# Mutating a nanobody against an Alistipes ihumii PriCT-2 protein

The target, a PriCT-2 domain-containing protein from Alistipes ihumii (possibly just one domain): MMYTDEISNEIRDASFLPKKKITEHKTMNPEYCFSLVETLVDELRKRKANIAENRSDRYAIGCSLASELKERGRAFFHTVSSLSAKYDARKCNRQYDRCLIHCDRYTLDTFFRYCKEAWLRW

The starting nanobody: QVQLVESGGGLVQAGGSLRLSCAASGSISGINVMGWYRQAPGKERELVAAIFFNGKEYYADSVKGRFTISRDNAKNTVYLQMNSLKPEDTAVYYCNFDQLPTGPSDDLFLDYWGKGTPVTVSS

In silico complex, binder last:
């Protein structure tokens, strides 16, 4: 057994260094990542936890989902975005299209951080 | 604080079966995933199977149809039933528990590992 943390990703999103190792190990398995995200999105929906209210948060979440899930993350992005009264399906699609192109500096860690903050408020 | 204790490993002939168990101590609630990883000598640790708090299951392609993961929430225990075992299943099997913390921690996930239980499948 060996677990040695990769520190690098905390610098970009503040203090998530221990989680990069876990994320790297699990994000290398696409079906595991899909299942984990599906589970979290379902929990957000059940609790009506709107984590994508402002534009910057919504864009970061979209890019995070696109970075790992690519086109498979679109439906999740719609579900998360739909918890806001500002939701517009056509605009959401255009936002995700941009995320697919511009997500190269993101990982799923961003999405997980938003879920954790929402979870702390439950 | 969660501690994991695996059992059920050993030596078995090809075609045989083993059932791995992993008992977790401590408070387990909220968003979590229990799972099994394995590592053969000189190879990377790989995910074998996982079961999410909502009951959703994941299996690596190499074990689908042969392995079954389950959990007993009353005992905080996860099981891996391994049937039709093959020599390529030989590895140390590690229990993993991954939890999204509810406290003020900066950690994104709290990740716990067992010490591993060796499984050897002879031909």
């Amino acid at each position: 057994m060996m677990y040695t943390d990769e520190i690098s990703n905390e610098i970009r999103d503040a203090s998530f260094l221990p989680k990069k190792k876990i994320t790297e190990h699990k994000t290398m398995n696409p079906e595991y990542c899909f299942s984990l995200v599906e589970t979290l999105v379902d929990e957000l929906r059940k609790r009506k936890a709107n984590i994508a209210e402002n534009r910057s948060d919504r864009y970061a979440i979209g890019c995070s989902l696109a970075s790992e899930l690519k086109e498979r993350g679109r439906a999740f992005f719609h579900t998360v975005s739909s918890l806001s009264a500002k939701y517009d399906a056509r605009k959401c699609n255009r936002q995700y299209d941009r995320c697919l192109i511009h997500c190269d500096r993101y990982t799923l860690d961003t999405f997980f951080r938003y879920c954790k903050e929402a979870w702390l408020r439950w | 604080q969660v501690q994991l204790v695996e059992s059920g490993g050993g030596l078995v002939q090809a075609g045989g079966s083993l059932r791995l168990s992993c008992a977790a101590s401590g408070s387990i609630s909220g968003i979590n995933v229990m799972g099994w990883y394995r590592q053969a000598p000189g190879k990377e640790r790989e995910l074998v199977a996982a079961i999410f708090f909502n009951g959703k299951e994941y299996y690596a392609d190499s074990v689908k149809g042969r392995f079954t993961i389950s959990r007993d929430n009353a005992k905080n225990t996860v099981y891996l039933q391994m049937n039709s075992l093959k020599p390529e299943d030989t590895a140390v099997y590690y229990c993993n528990f991954d939890q999204l913390p509810t406290g003020p921690s900066d950690d994104l996930f709290l990740d716990y590992w067992g010490k591993g239980t060796p499984v050897t499948v002879s031909s």

The site is mostly helical. One target helix presents Tyr32, Leu36, Thr39 and Leu40 alongside the acidic Glu31, Glu38, Asp42 and Glu43, and mainly meets the binder's CDR1 and CDR2. A second patch, around target Phe112, Lys116 and Trp119, meets CDR3.

All structures and binding effects here are computed, not measured. Numbering runs sequentially along each chain, without an antibody scheme. Mutated residues are always the binder's, and those they touch are the target's. Each candidate is built on, and compared with, the working design, meaning the best so far.

## Leu100Tyr and Asp111Tyr

This candidate puts tyrosine in place of both Leu100, which rests against Lys116, and Asp111, which has no lasting target contact. It is predicted to bind worse. The model cannot place it reliably, so neither CDR3 mutation can be singled out, and the starting design stays.

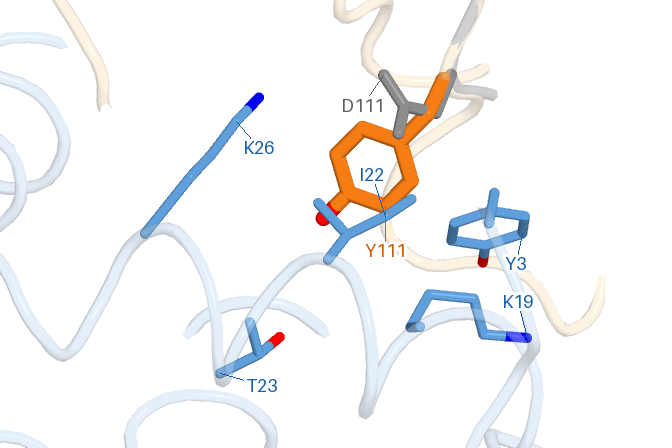
Asp111Tyr overlaid on the earlier pose near target Lys19, Ile22, Thr23 and Lys26, with the old side chain gray, the new one orange and target residues blue. Dashes in these pictures mark polar contacts in a single prediction; some don't hold up in repeat predictions, and the text doesn't count them.

## Asn96Tyr and Leu100Tyr

Tyrosine in place of Leu100, the partner of Lys116, now comes with tyrosine in place of Asn96, which makes no consistent contact. Predicted affinity decreases sharply, and no dependable pose emerges. Tyr100 is common to both setbacks, which makes it a suspect, though it is not tested alone.

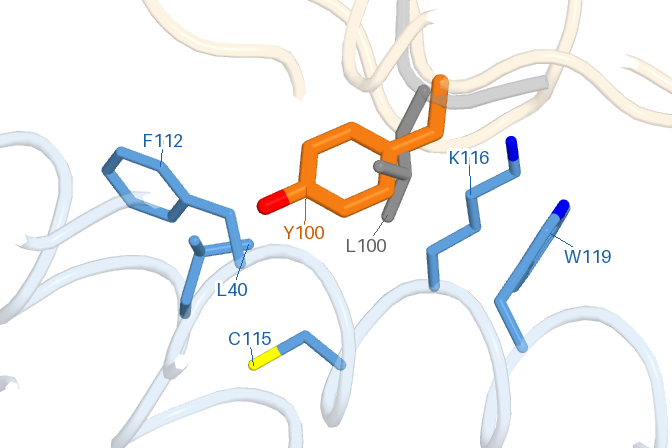
Leu100Tyr with target Leu40, Phe112, Lys116 and Trp119.

## Asn54Val

In CDR2, valine goes in place of Asn54, which only grazes Thr39. This single mutation is computed to be strongly unfavorable and leaves the pose uncertain. So faint a contact does not explain the loss. Possibly the loop needs a backbone shape that suits asparagine better than branched valine, or the acidic surface nearby prefers a polar neighbor.

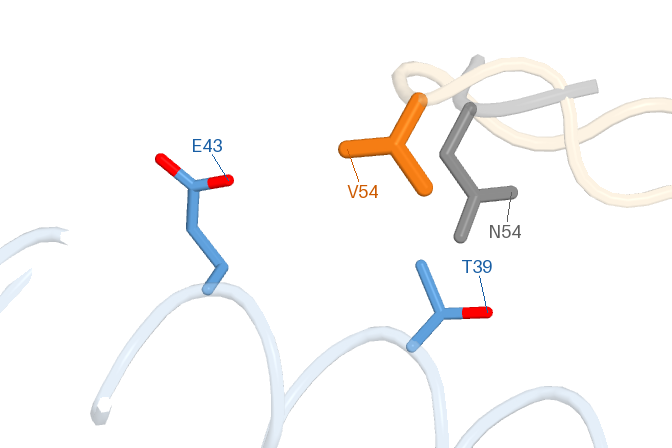
Asn54Val beside target Thr39 and Glu43.

## Phe52Ala and Pro101Ile

Here we have alanine in place of Phe52, whose ring lies across Tyr32, Ser35, Leu36 and Thr39, and isoleucine in place of Pro101, which brushes Lys116. The pair is expected to hurt, and its placement is unreliable. A methyl group probably cannot cover what the ring does, although removing the proline may also matter.

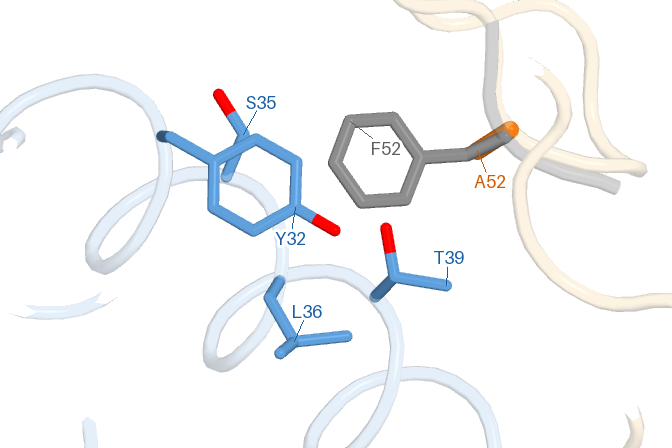
Phe52Ala laid onto the earlier pose, with target Tyr32, Ser35, Leu36 and Thr39.

## Gly30Ser and Gly103Arg

This candidate has serine in place of Gly30 in CDR1 and arginine in place of Gly103 in CDR3. The glycines lightly touch Trp119 and Leu120, respectively. The combination is predicted to be beneficial and becomes the working design.

Both new residues keep those faint contacts, while binder Pro101 now settles against Lys116. Replacing glycines may steady the loops, but the contacts offer little explanation.

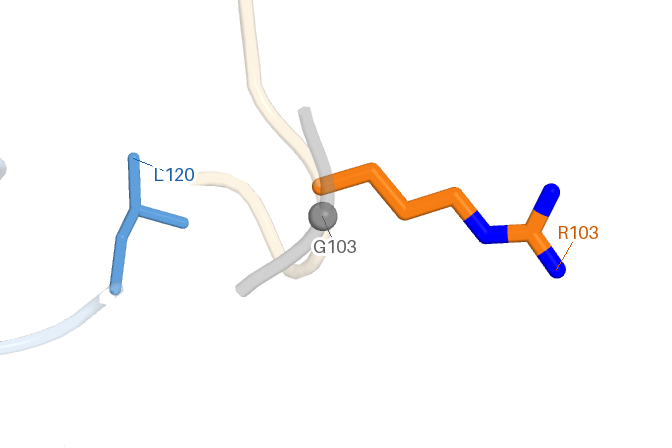
Gly103Arg near target Leu120.

## Ser30Gly, Tyr58Arg, Thr102Asp and Leu110Gln

The mutations are glycine in place of Ser30, arginine in place of Tyr58, aspartate in place of Thr102 and glutamine in place of Leu110. Tyr58 hydrogen-bonds to Asn29 and leans on Glu31. Ser30 skims Trp119, Thr102 skims Leu120, and Leu110 has no regular partner.

The candidate is predicted to bind far worse, with no trustworthy pose. Tyr58 has the most contact to lose, but any of the four could contribute.

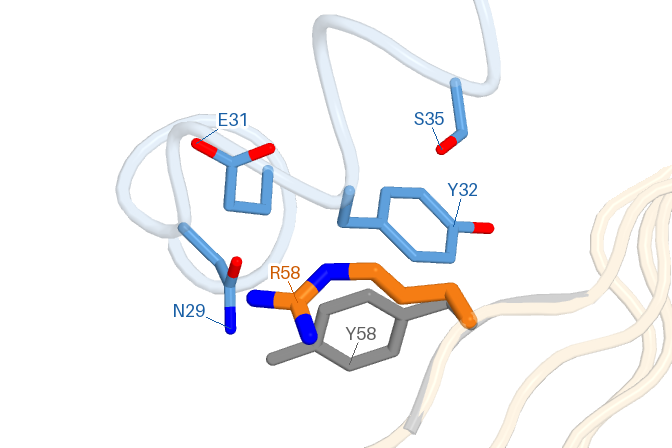
Tyr58Arg superimposed on the earlier pose, with target Asn29, Glu31, Tyr32 and Ser35.

## Phe53Val, Asp98Glu, Phe109Thr and Leu110Gln

Next come valine in place of Phe53, glutamate in place of Asp98, threonine in place of Phe109 and glutamine in place of Leu110. Phe53 lies against Thr39 and Glu43, Asp98 forms a salt bridge with Lys26, Phe109 meets Phe112, and Leu110 holds no stable contact.

Predicted affinity decreases greatly, and the binder's position is unresolved. Shrinking two interface rings while lengthening a salt-bridging side chain may disturb too much at once.

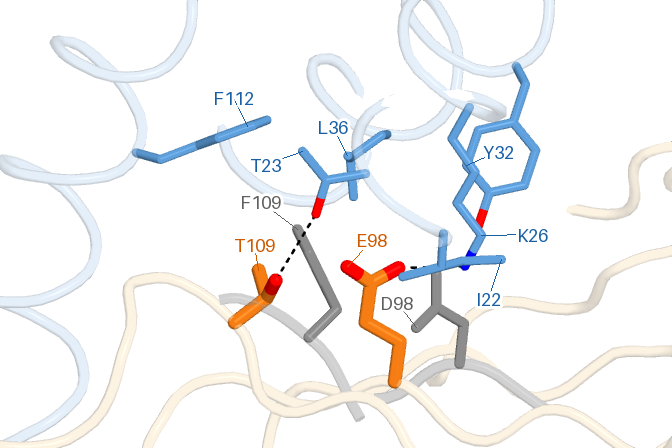
Asp98Glu and Phe109Thr on the earlier pose, with target Thr23, Lys26, Tyr32 and Phe112.

## Phe53Met

The only mutation is methionine in place of Phe53, the CDR2 ring against Thr39 and Glu43. It is computed to be strongly favorable and is carried forward.

Met53 keeps the Glu43 contact, and the pose shifts. Binder Asn54 gains a backbone hydrogen bond to Thr39 and a hydrogen bond to Asp42, and Pro101 reaches Trp119. Some contacts go, including binder Ile31 with Trp119 and the backbone bond from binder Asp107 to Lys116. A flexible side chain plausibly lets CDR2 seat better on the helix than the rigid ring does.

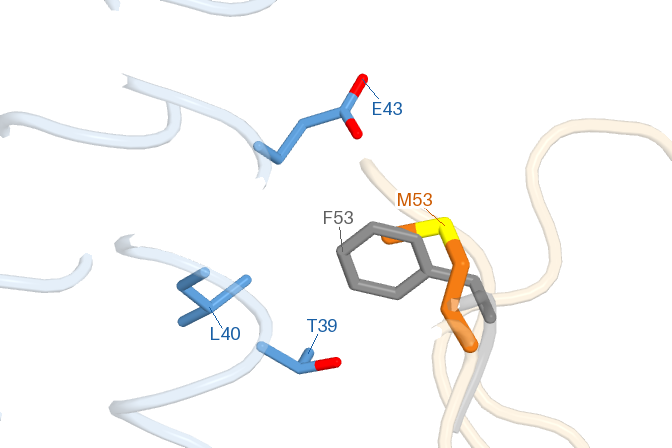
Phe53Met with target Thr39, Leu40 and Glu43.

## Asn32Ile and Leu108Pro

This pair is isoleucine in place of Asn32, at the fringe of Leu36, Thr39 and Leu40, and proline in place of Leu108, which contacts Phe112, Arg113 and Lys116. Predicted affinity increases, and both join the working design.

Ile32 stays at the same fringe, while Pro108 retains only Phe112. Binder Met53 loses its packing with Glu43, Asn54 its backbone bond to Thr39, and Phe109 a contact with Thr23. The contacts therefore do not account for the gain. Isoleucine may suit the leucine-rich surroundings, or proline may stiffen CDR3.

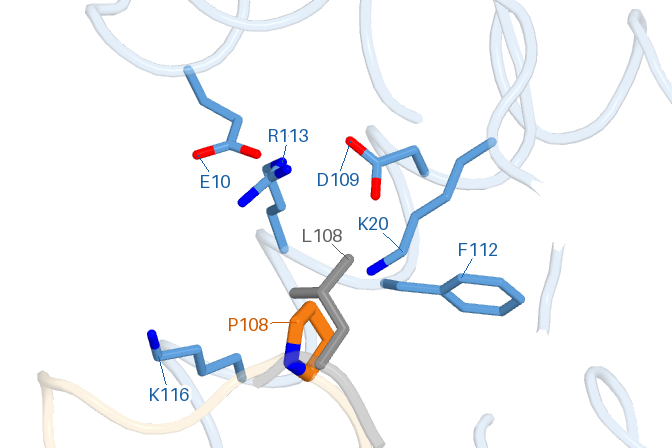
Leu108Pro with target Asp109, Phe112, Arg113 and Lys116.

## Met53Leu, Leu100Phe, Pro101Gly and Asp106Pro

This candidate carries leucine in place of Met53, phenylalanine in place of Leu100, glycine in place of Pro101 and proline in place of Asp106. Met53 grazes Thr39 and Glu43, Leu100 rests on Trp119, Pro101 on Lys116 and Trp119, and Asp106 makes a backbone hydrogen bond to Lys116. The set is expected to help, and all four are kept.

The pose moves again. Phe100 lies against Lys116 and Trp119, with a backbone hydrogen bond to the latter. Gly101 skims Leu36, Leu40 and Phe112, Leu53 remains peripheral, and Pro106 has no steady partner. Binder Lys64 and Arg103 gain salt bridges to target Glu31 and Glu68, respectively, while binder Asp98 loses its bridge to Lys26. CDR3 appears to rearrange so that Phe100 takes over Pro101's role, though the credit belongs to the group.

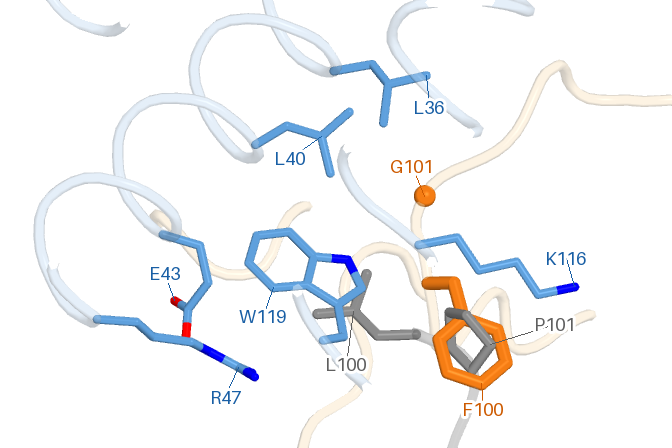
Leu100Phe and Pro101Gly with target Leu36, Leu40, Lys116 and Trp119.

## Val33Thr, Ala50Met, Phe52Leu and Arg103Lys

Now we have threonine in place of Val33, methionine in place of Ala50, leucine in place of Phe52 and lysine in place of Arg103. The first three sit around Tyr32, Val33 only loosely, and Phe52 also covers Ser35, Leu36 and Thr39. Arg103 lies against Met28 and Phe112 and bridges to Glu68 and Asp109.

The result is predicted to be highly deleterious, and no pose is convincing. The fit around target Tyr32 may be upset, and lysine may not span two carboxylates as arginine's broad guanidinium can.

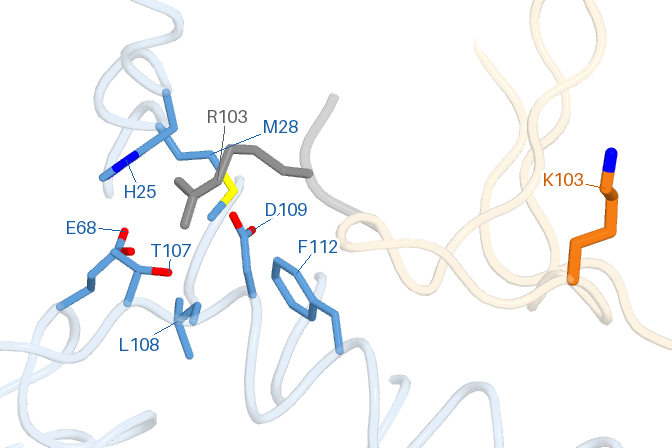
Arg103Lys laid onto the earlier pose, with target Met28, Glu68, Asp109 and Phe112.

## Ser30Gly, Phe52Leu, Leu53Gln and Phe100Tyr

These mutations are glycine in place of Ser30, leucine in place of Phe52, glutamine in place of Leu53 and tyrosine in place of Phe100. Ser30 is now clear of the target and Leu53 just brushes Thr39 and Glu43, whereas Phe52 covers the Tyr32 patch and Phe100 holds Lys116 and Trp119.

Together they are computed to be very unfavorable, again without a reliable pose. Both rings are altered, so their effects cannot be separated, but every candidate with Tyr100 or without Phe52 has fared worse.

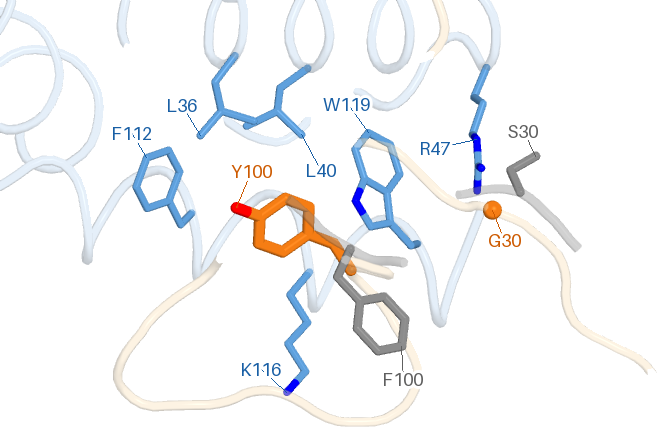
Phe100Tyr and Ser30Gly overlaid on the earlier pose, with target Leu40, Lys116 and Trp119.

## Ile32Val and Phe100Leu

Valine goes in place of Ile32, which now packs against Leu40, and leucine in place of Phe100, the partner of Lys116 and Trp119. This candidate is predicted to bind worse.

Both smaller side chains keep their packing partners, but the backbone bond to Trp119 disappears. The pose shifts and the salt bridges from binder Lys64 to Glu31 and Arg103 to Glu68 break. Regained links, including binder Asp98 to Lys26, apparently do not compensate.

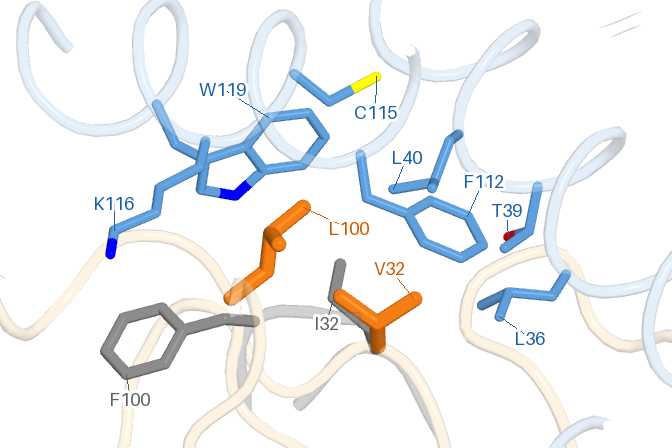
Phe100Leu and Ile32Val, with the old binder laid onto the new pose, near target Leu40, Lys116 and Trp119.

## Tyr58Arg and Phe100Leu

Here arginine is in place of Tyr58, which lies against Asn29, Glu31 and Tyr32, and leucine is in place of Phe100, on Lys116 and Trp119. Predicted affinity decreases steeply.

The binder adopts a different pose. Arg58 forms a salt bridge with Glu31 and touches Ser35, but leaves Asn29 and Tyr32. Leu100 contacts Cys115, Lys116 and Trp119 without the backbone bond. A new charge pair seems a poor trade for two aromatic rings.

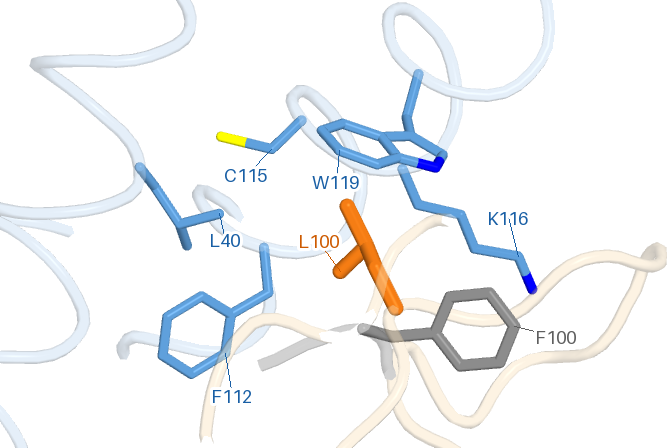
Phe100Leu, with the old binder laid onto the new pose, beside target Cys115, Lys116 and Trp119.

## Phe100Gly and Thr102Val

This candidate has glycine in place of Phe100, removing the ring from Lys116 and Trp119, and valine in place of Thr102, which grazes Leu36 and Phe112. The pair is expected to hurt badly.

In a shifted pose, Gly100 only skims Leu40 and Phe112, while Val102 moves onto Cys115 and Lys116. The salt bridges to Glu31 and Glu68 are lost again. Valine probably cannot make up for the missing anchor on Trp119.

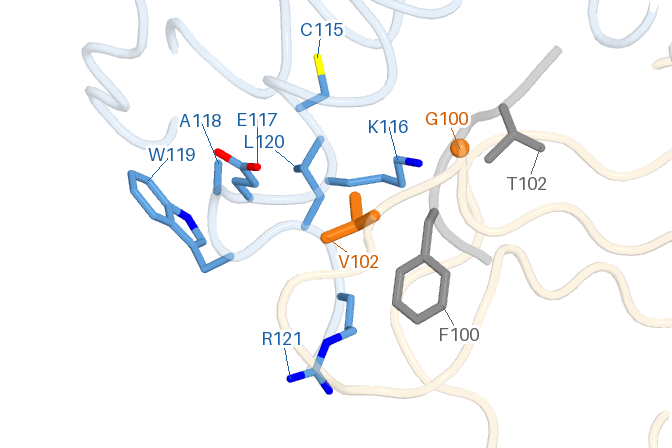
Thr102Val and Phe100Gly, with the old binder laid onto the new pose, near target Cys115, Lys116 and Trp119.

## What this target wants from a binder

The best design carries Ser30, Ile32, Leu53, Phe100, Gly101, Arg103, Pro106 and Pro108. It is predicted to bind far better than the start, with a confidently modelled interface.

Its sequence: QVQLVESGGGLVQAGGSLRLSCAASGSISSIIVMGWYRQAPGKERELVAAIFLNGKEYYADSVKGRFTISRDNAKNTVYLQMNSLKPEDTAVYYCNFDQFGTRPSPDPFLDYWGKGTPVTVSS

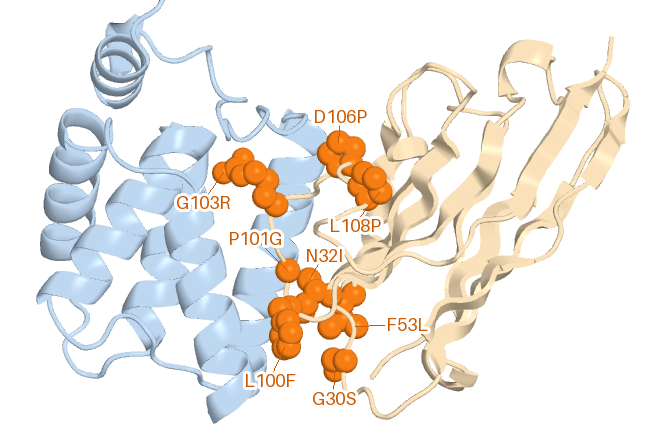
The final complex, with the target pale blue, the binder pale orange and side chains that differ from the start as orange spheres.

The predictions favor a hydrophobic cradle for target Tyr32, formed by binder Leu47, Ala50, Phe52, Tyr58 and Pro104, with Ile32 meeting target Leu40 nearby. They also favor phenylalanine at binder position 100, against target Lys116 and Trp119, and an aliphatic methionine or leucine at 53. The target's acidic residues are met by polar and positive binder side chains: Asn54 hydrogen-bonds to Glu38, Thr39 and Asp42, Lys56 pairs with Glu38, Lys64 with Glu31, and Arg103 with Glu68 and Asp109.

The clearest thing to avoid is valine at binder position 54, which is predicted to be damaging on its own. On weaker evidence, since they appear only in combinations, the predictions also disfavor shrinking Phe52, arginine in place of Tyr58, and tyrosine, leucine or glycine in place of Phe100.